This site on a PilZ domain-containing protein from Myxococcota poses a mixed chemical problem. Its strands carry long, positively charged lysines and arginines, while beside them runs a stretch of alanine, proline and glycine with small nonpolar surfaces and exposed backbone. A binder has to accommodate both. All structures here are models, and every binding outcome is a prediction drawn from them, not a measurement.

Target sequence: MTLGAITIAQGGQGEALAFAGEVLHVVIERAYAPGAPLSITLAREAGALSLSGKTIGSKRREDGRFDVRVRLVSLRREDRATLEALAAVRG

Starting binder, a 91-residue minibinder with three helices: SKEERERREYRNDMLYAIFERIAYLEKKKRKSSKREKRLIDKIIRLHRKIYRLVRKIRDKESFETIQNIVEELAEEADEIEKELEKVEEEE

Co-folded model of the target and the binder:
């Protein structure tokens, strides 16, 4: 189960898998260089979250998609609480 | 083949992105304090090392090995990036 579908303004789409320690773990169709800025929209019934971050790393999966770790920056308190709540449900 | 295409896309996308990132960091360094310049130089050196490694990707074996090393270097670079962000906040 995932935290939700995502779209990246810089290109690509996929899903958010986990959130911990200000790091969002996503799976998408392309890789990004370390430090690359990303603008992520996470879809939710209650309304989309707009998140900004910097790519930590990208690692290719066996299915051909990439595990991309994103360190979120300027994360609003409300958005952090939302992500933490979504991650807790995954338990 | 599909695997060759995926390796080529990763290599080309990463090389382009790293080149752009280094150029940005060089420009940023010119307007930075001495403390910031030292941290930016460390990040640039790590990115140049990643660039050289990614250029060496030729086959499935080198792709797997290089990807793992790049991930470790990317983690190191992110730690320095966080330190730089903290210094920028203080100044």
């Amino acid at each position: 189960m995932t935290l939700g579908a995502i779209t990246i303004a810089q290109g690509g789409q996929g899903e958010a898998l986990a959130f911990a320690g200000e790091v969002l773990h996503v799976v998408i169709e392309r890789a990004y260089a370390p430090g690359a800025p990303l603008s992520i929209t996470l879809a939710r019934e209650a309304g989309a979250l707009s998140l900004s971050g910097k790519t930590i790393g990208s690692k290719r999966r066996e299915d051909g998609r990439f595990d991309v770790r994103v360190r979120l920056v300027s994360l609003r308190r409300e958005d952090r609480a939302t992500l933490e709540a979504l991650a807790a449900v995954r338990g | 083949s599909k695997e060759e295409r995926e390796r080529r896309e990763y290599r080309n996308d990463m090389l382009y992105a790293i080149f752009e990132r280094i150029a940005y960091l060089e420009k940023k360094k010119r307007k930075s304090s001495k403390r910031e310049k030292r941290l930016i130089d460390k990040i640039i050196r790590l990115h140049r090392k990643i660039y050289r490694l990614v250029r060496k990707i030729r086959d499935k074996e080198s792709f797997e090995t290089i990807q793992n090393i790049v991930e470790e270097l990317a983690e190191e670079a992110d730690e320095i990036e966080k330190e730089l962000e903290k210094v920028e906040e203080e100044e």

Helix 1 initially lies along the target's Ala31, Ala33 and Arg60, helix 2 reaches target Pro34, and helix 3 presents acidic side chains to target Lys54, Arg69 and Arg71. Every edit is to the binder and is judged against the parent sequence, the best design at that point.

The first trial makes Glu6Pro and Tyr10Met in helix 1, and the modelled interaction gets weaker. Proline gives up the salt bridge to target Arg60 and may distort the helix. Methionine keeps the tyrosine's contact with target Phe66, but trades Ala31 for Arg60 and Gly64.

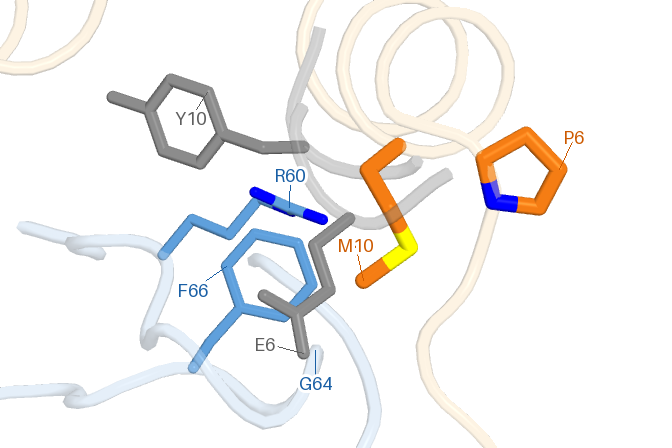
Tyr10Met and Glu6Pro near target Arg60, Gly64 and Phe66, with old side chains in gray (overlaid on the new pose), new ones in orange and target residues in blue. Dashes in these pictures mark polar contacts in a single prediction; the discussion ignores those that don't recur across predictions.

Gln67Ile, Glu75Leu and Lys82Glu, all in helix 3, are predicted to be very harmful. The variant cannot be placed reliably, so its contacts are unknown. Isoleucine cannot make the glutamine's hydrogen bond to the target's Arg60 backbone, nor leucine the salt bridge to target Arg69, which may outweigh any benefit of an acid near target Arg71.

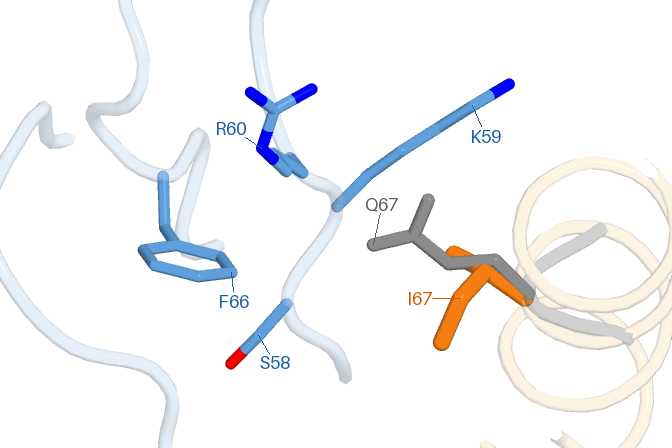
Gln67Ile, overlaid on the parent's pose, by target Lys59 and Arg60.

With Gln67Arg and Glu81Asp, the modelled interaction gets much weaker. The arginine loses the backbone hydrogen bond and only grazes target Lys59 and Arg60, whose charge may repel it. The aspartate keeps the salt bridge to target Lys54 and adds one to Arg71.

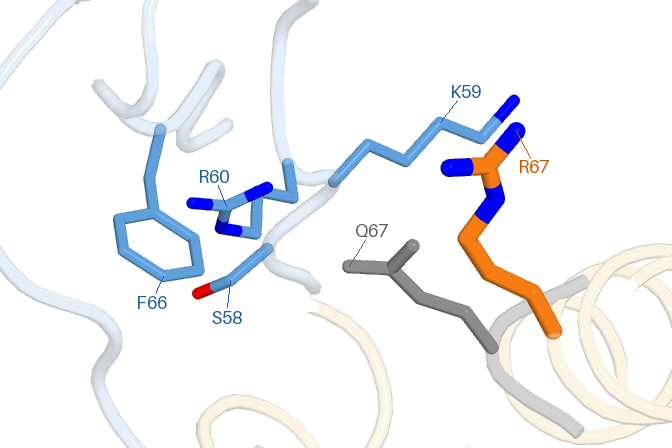
Gln67Arg beside target Lys59 and Arg60.

Ile18Pro in helix 1 and Ile50Arg in helix 2 are predicted to do great harm. The arginine gains contact with target Pro34, but the binder's His47 loses its hydrogen bond to that residue, and Tyr10 leaves target Ala31 and Phe66. Both isoleucines had little target contact, so the damage may lie in the binder's fold, especially with a proline in mid-helix.

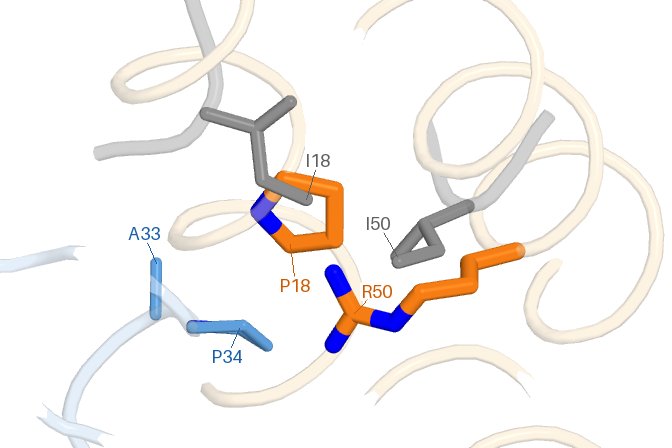
Ile50Arg and Ile18Pro near target Ala33 and Pro34.

Next come Glu71His and Glu75Gln, which weaken the modelled interaction. Both glutamates formed salt bridges with target Arg69. Their replacements still hydrogen-bond to it, suggesting that polarity alone is a poor substitute for charge, though position 71 also loses its bond to the target's Ser58 backbone.

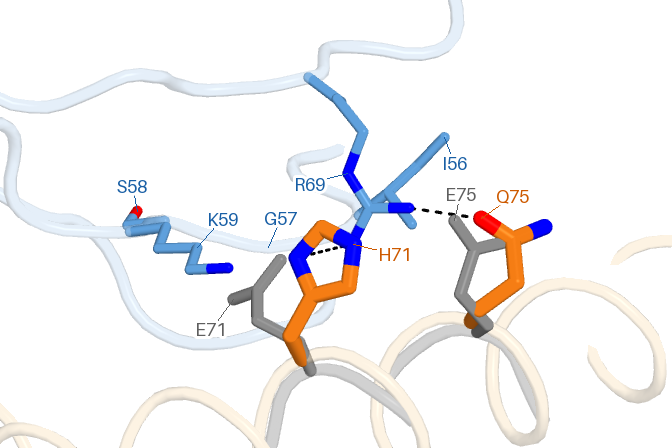
Glu71His and Glu75Gln with target Ser58, Lys59 and Arg69.

Phe63Tyr, Thr65Ile and Ala77Val in helix 3 are predicted to be helpful, and all enter the parent sequence. Valine reaches target Pro34, where alanine made no lasting contact, and the binder's Glu81 now meets target Gly35. Tyrosine sits more loosely against target Arg60 than phenylalanine did, and position 65 stays off the interface. The added nonpolar contact is a plausible cause, but no edit is tested alone.

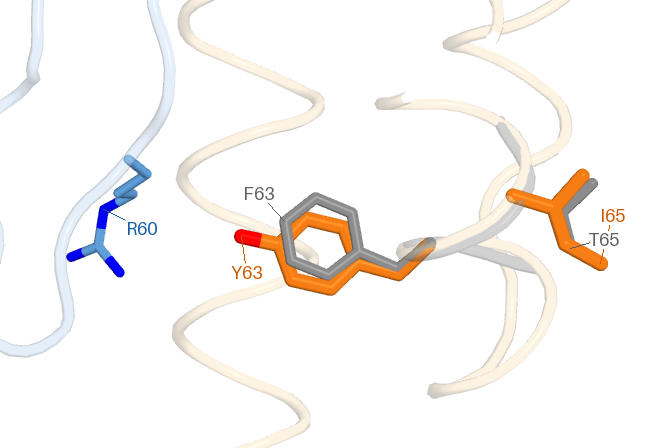
Phe63Tyr and Thr65Ile with target Arg60, the old binder overlaid on the new pose.

Under Glu71Asp and Asp78Phe, the modelled interaction gets far weaker. The shorter acid at 71 forms a salt bridge with target Lys59, which the glutamate lay against. Phenylalanine keeps contact with target Ile56 and Arg71 but cannot pair with the arginine's charge, a likely cost.

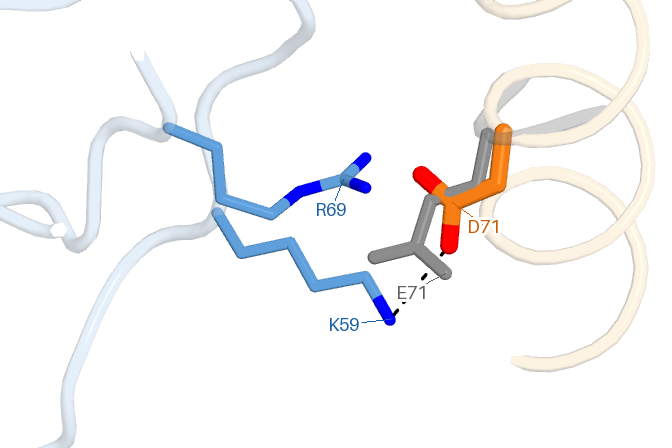
Glu71Asp with target Lys59 and Arg69.

The pair Glu6Met and Asp78Pro is predicted to be very harmful. Methionine adds contact with target Glu62, and its backbone hydrogen-bonds to target Arg60. Proline, however, abandons the salt bridge to target Arg71 and probably disturbs helix 3, where Glu81 and Glu85 also lose contacts.

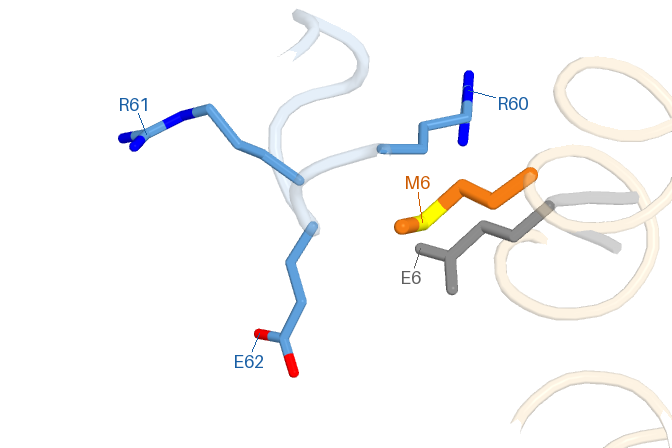
Glu6Met beside target Arg60, Arg61 and Glu62.

Arg21Trp, Glu71Gln and Glu75Met leave the modelled interaction much weaker. Tryptophan spreads over target Ala33, Gly35, Ala36 and Pro37, but forfeits the arginine's hydrogen bond to the Gly35 backbone. Position 71 leaves target Lys59, and position 75 loses its salt bridge to target Arg69. Wider nonpolar coverage apparently cannot repay these losses.

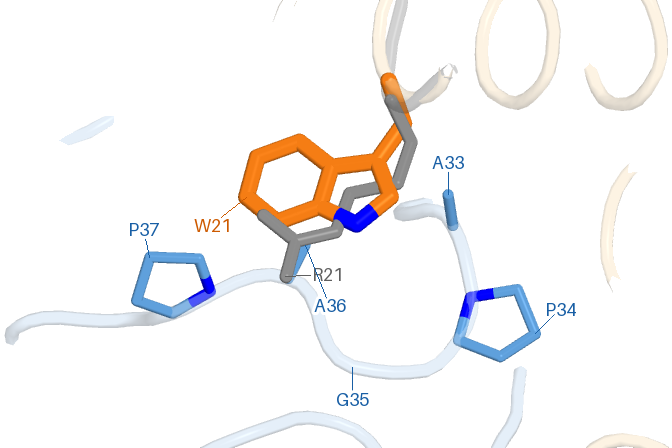
Arg21Trp along the target stretch from Ala33 to Pro37.

With Glu6Leu and Glu9Gly in helix 1, the modelled interaction gets stronger, and both are carried forward. The glutamate at 6 rested against target Arg60, whereas leucine only brushes Arg60, Glu62 and Gly64. Position 9 has no persistent contact before or after, so the contacts do not explain the gain.

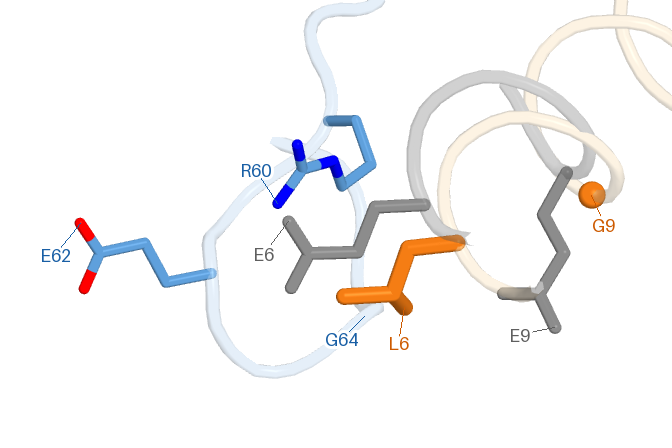
Glu6Leu and Glu9Gly near target Arg60, Glu62 and Gly64.

Asp13Gly in helix 1 and His47Asn in helix 2 are predicted to help, and they join the parent sequence. Asparagine preserves the hydrogen bond to the target's Pro34 backbone with less bulk, while position 13 remains marginal to target Ala31 and Phe66. The binder's Ala17 gains contact with target Tyr32, Ile18 with target Ala33, and Glu20 forms a salt bridge with target Arg30. Smaller side chains may let helix 1 settle closer.

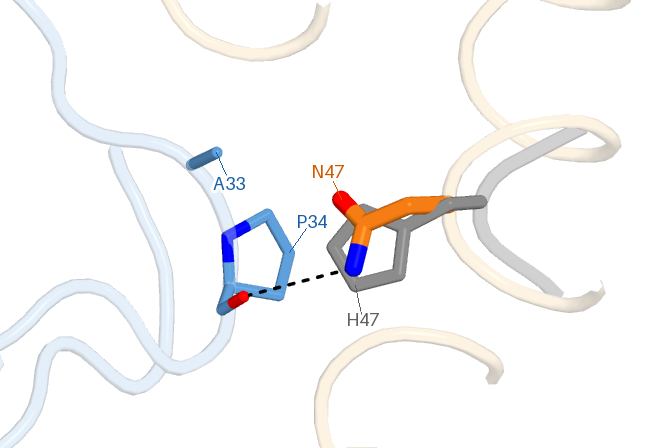
His47Asn beside target Ala33 and Pro34.

The trial of Gly9Asp, Glu20Trp and Val77Leu gives a far weaker modelled interaction. Aspartate loses the glycine's faint contacts, and tryptophan surrenders the salt bridge to target Arg30 without finding another partner. Leucine still meets target Pro34, so the loss may arise in helix 1, where Leu6, Tyr10 and Ile18 all shed contacts.

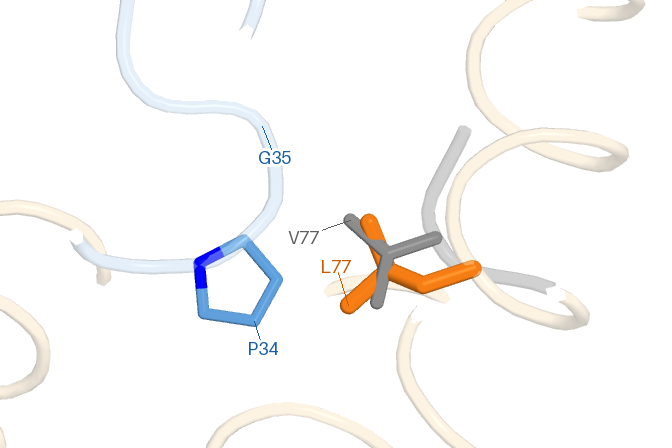
Val77Leu with target Pro34 and Gly35.

Met14Gln and Tyr16Trp, both in helix 1, are predicted to be harmful. Glutamine replaces light contacts with a hydrogen bond to the target's Ser58 backbone, while tryptophan loses the tyrosine's faint touch on target Arg30. The binder's Leu6, Ile18 and Glu81 each lose a contact, perhaps offsetting the polar bonds gained here and elsewhere.

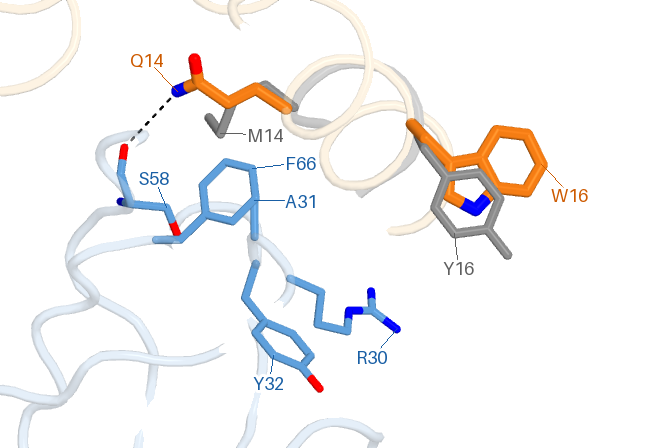
Met14Gln and Tyr16Trp near target Arg30, Tyr32 and Ser58.

After Leu6Tyr and Glu81Asp, the modelled interaction gets much weaker. Position 6 shifts from target Glu62 to Arg60. Aspartate forms salt bridges with target Lys54 and Arg71 but no longer lies against Gly35 and Lys54, so glutamate's extra length may matter. The binder's Glu20 also parts from target Arg30.

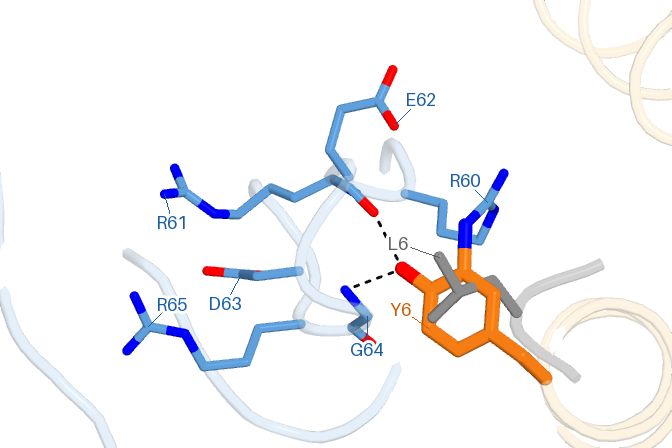
Leu6Tyr by target Arg60 and Glu62, the old binder overlaid on the new pose.

For Arg5Tyr and Glu81Arg, the prediction is severe harm. No dependable binding arrangement emerges, so any explanation rests on the parent. There Arg5 only skims target Arg60, while Glu81 pairs with target Lys54, making the charge reversal the likelier cause.

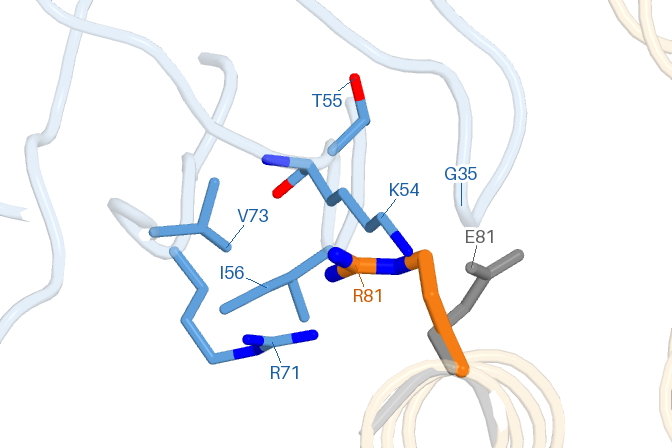
Glu81Arg, overlaid on the parent's pose, near target Lys54 and Arg71.

Leu6Phe, Glu75Leu and Asp78Tyr greatly weaken the modelled interaction. Phenylalanine extends from target Glu62 to Arg60 and Arg61, and tyrosine covers target Ile56 and Arg71. Yet the salt bridges from positions 75 and 78 to target Arg69 and Arg71 both vanish, and they seem to be worth more than the added surface.

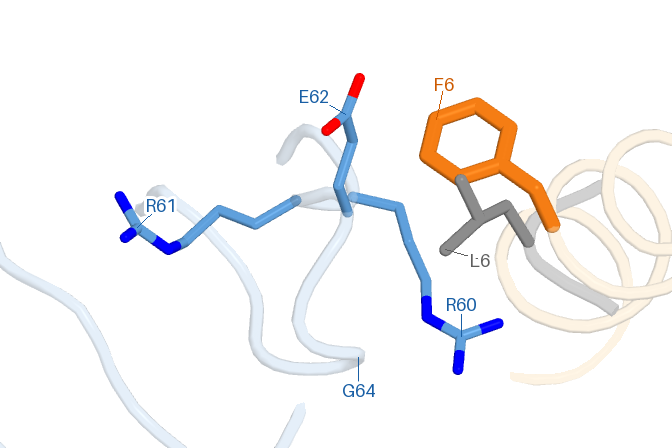
Leu6Phe against target Arg60, Arg61 and Glu62.

The edits Asn47Phe and Tyr63Arg are predicted to be harmful. Phenylalanine rests on target Pro34 but cannot hydrogen-bond to its backbone as asparagine did. Arginine makes closer contact with target Arg60 than tyrosine, at the price of bringing like charges together. Either could account for the decline.

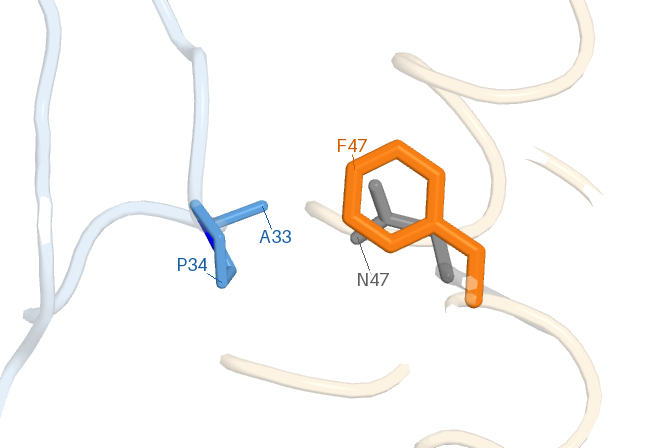
Asn47Phe beside target Ala33 and Pro34.

When Met14Thr is combined with Glu75Arg, the modelled interaction gets weaker. Threonine, like methionine, makes only glancing contacts, though the binder's Ala17 and Ile18 both leave target Ala33. Arginine cannot replace the glutamate's salt bridge to target Arg69 and finds no other partner.

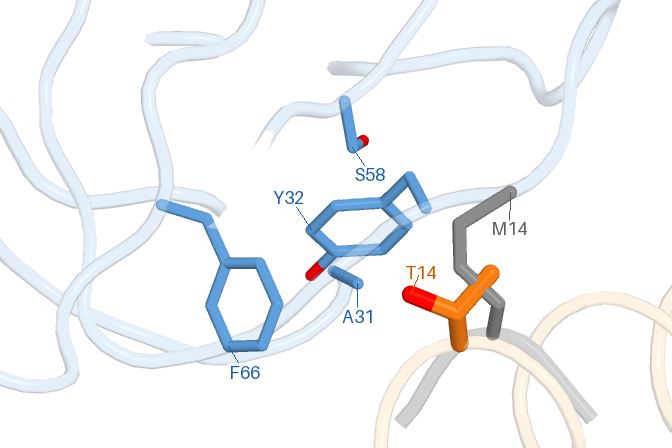
Met14Thr near target Ala31, Tyr32, Ser58 and Phe66.

Lys2Met and Gln67Asn are predicted to do harm. Methionine drops the salt bridge from the start of helix 1 to target Glu62. The shorter amide at 67 still brushes target Lys59 but no longer Arg60, and the binder's Glu71 slips off Lys59, so both edits may contribute.

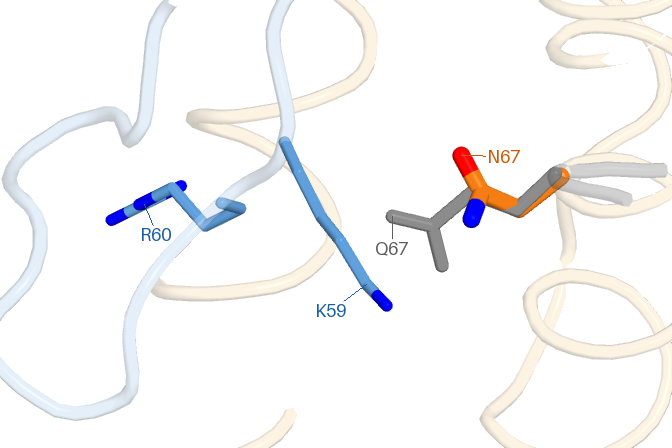
Gln67Asn beside target Lys59 and Arg60.

The best design overall carries Glu6Leu, Glu9Gly, Asp13Gly, His47Asn, Phe63Tyr, Thr65Ile and Ala77Val. Its modelled interaction is far stronger than that of the starting binder, and its interface is predicted with confidence.

Final sequence: SKEERLRRGYRNGMLYAIFERIAYLEKKKRKSSKREKRLIDKIIRLNRKIYRLVRKIRDKESYEIIQNIVEELAEEVDEIEKELEKVEEEE

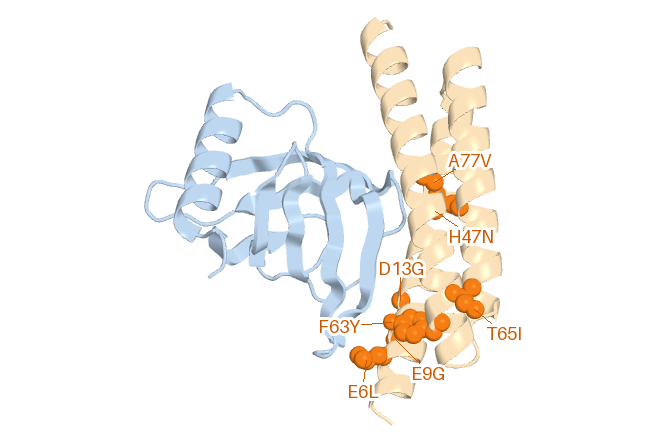
The whole final complex, with the target in pale blue, the binder in pale orange and side chains that differ from the start as orange spheres.

The predictions favor a binder that meets this target's basic strands with an acidic helix face: Glu71 and Glu75 for target Arg69, Asp78 for target Arg71, Glu81 for target Lys54, and Glu85 for both Lys54 and Arg71. Every trial that alters position 71, 75, 78 or 81 fares worse, even when the charge is kept. Edits always come in groups, however, so individual assignments remain inferences.

Around target Tyr32 to Ala36, the models favor modest nonpolar side chains (the binder's Ala17, Ile18, Ala74 and Val77), with Asn47 and Arg21 hydrogen-bonding to the exposed target backbone. At the edges, they favor keeping Glu20 opposite target Arg30, Lys2 and Leu6 by target Glu62, Tyr10 against target Arg60, glutamine at 67, and glycine at 9 and 13. They disfavor prolines in the helices, new positive charges facing the target's lysines and arginines, and large hydrophobic side chains that add contact at the expense of a salt bridge or a hydrogen bond to the backbone.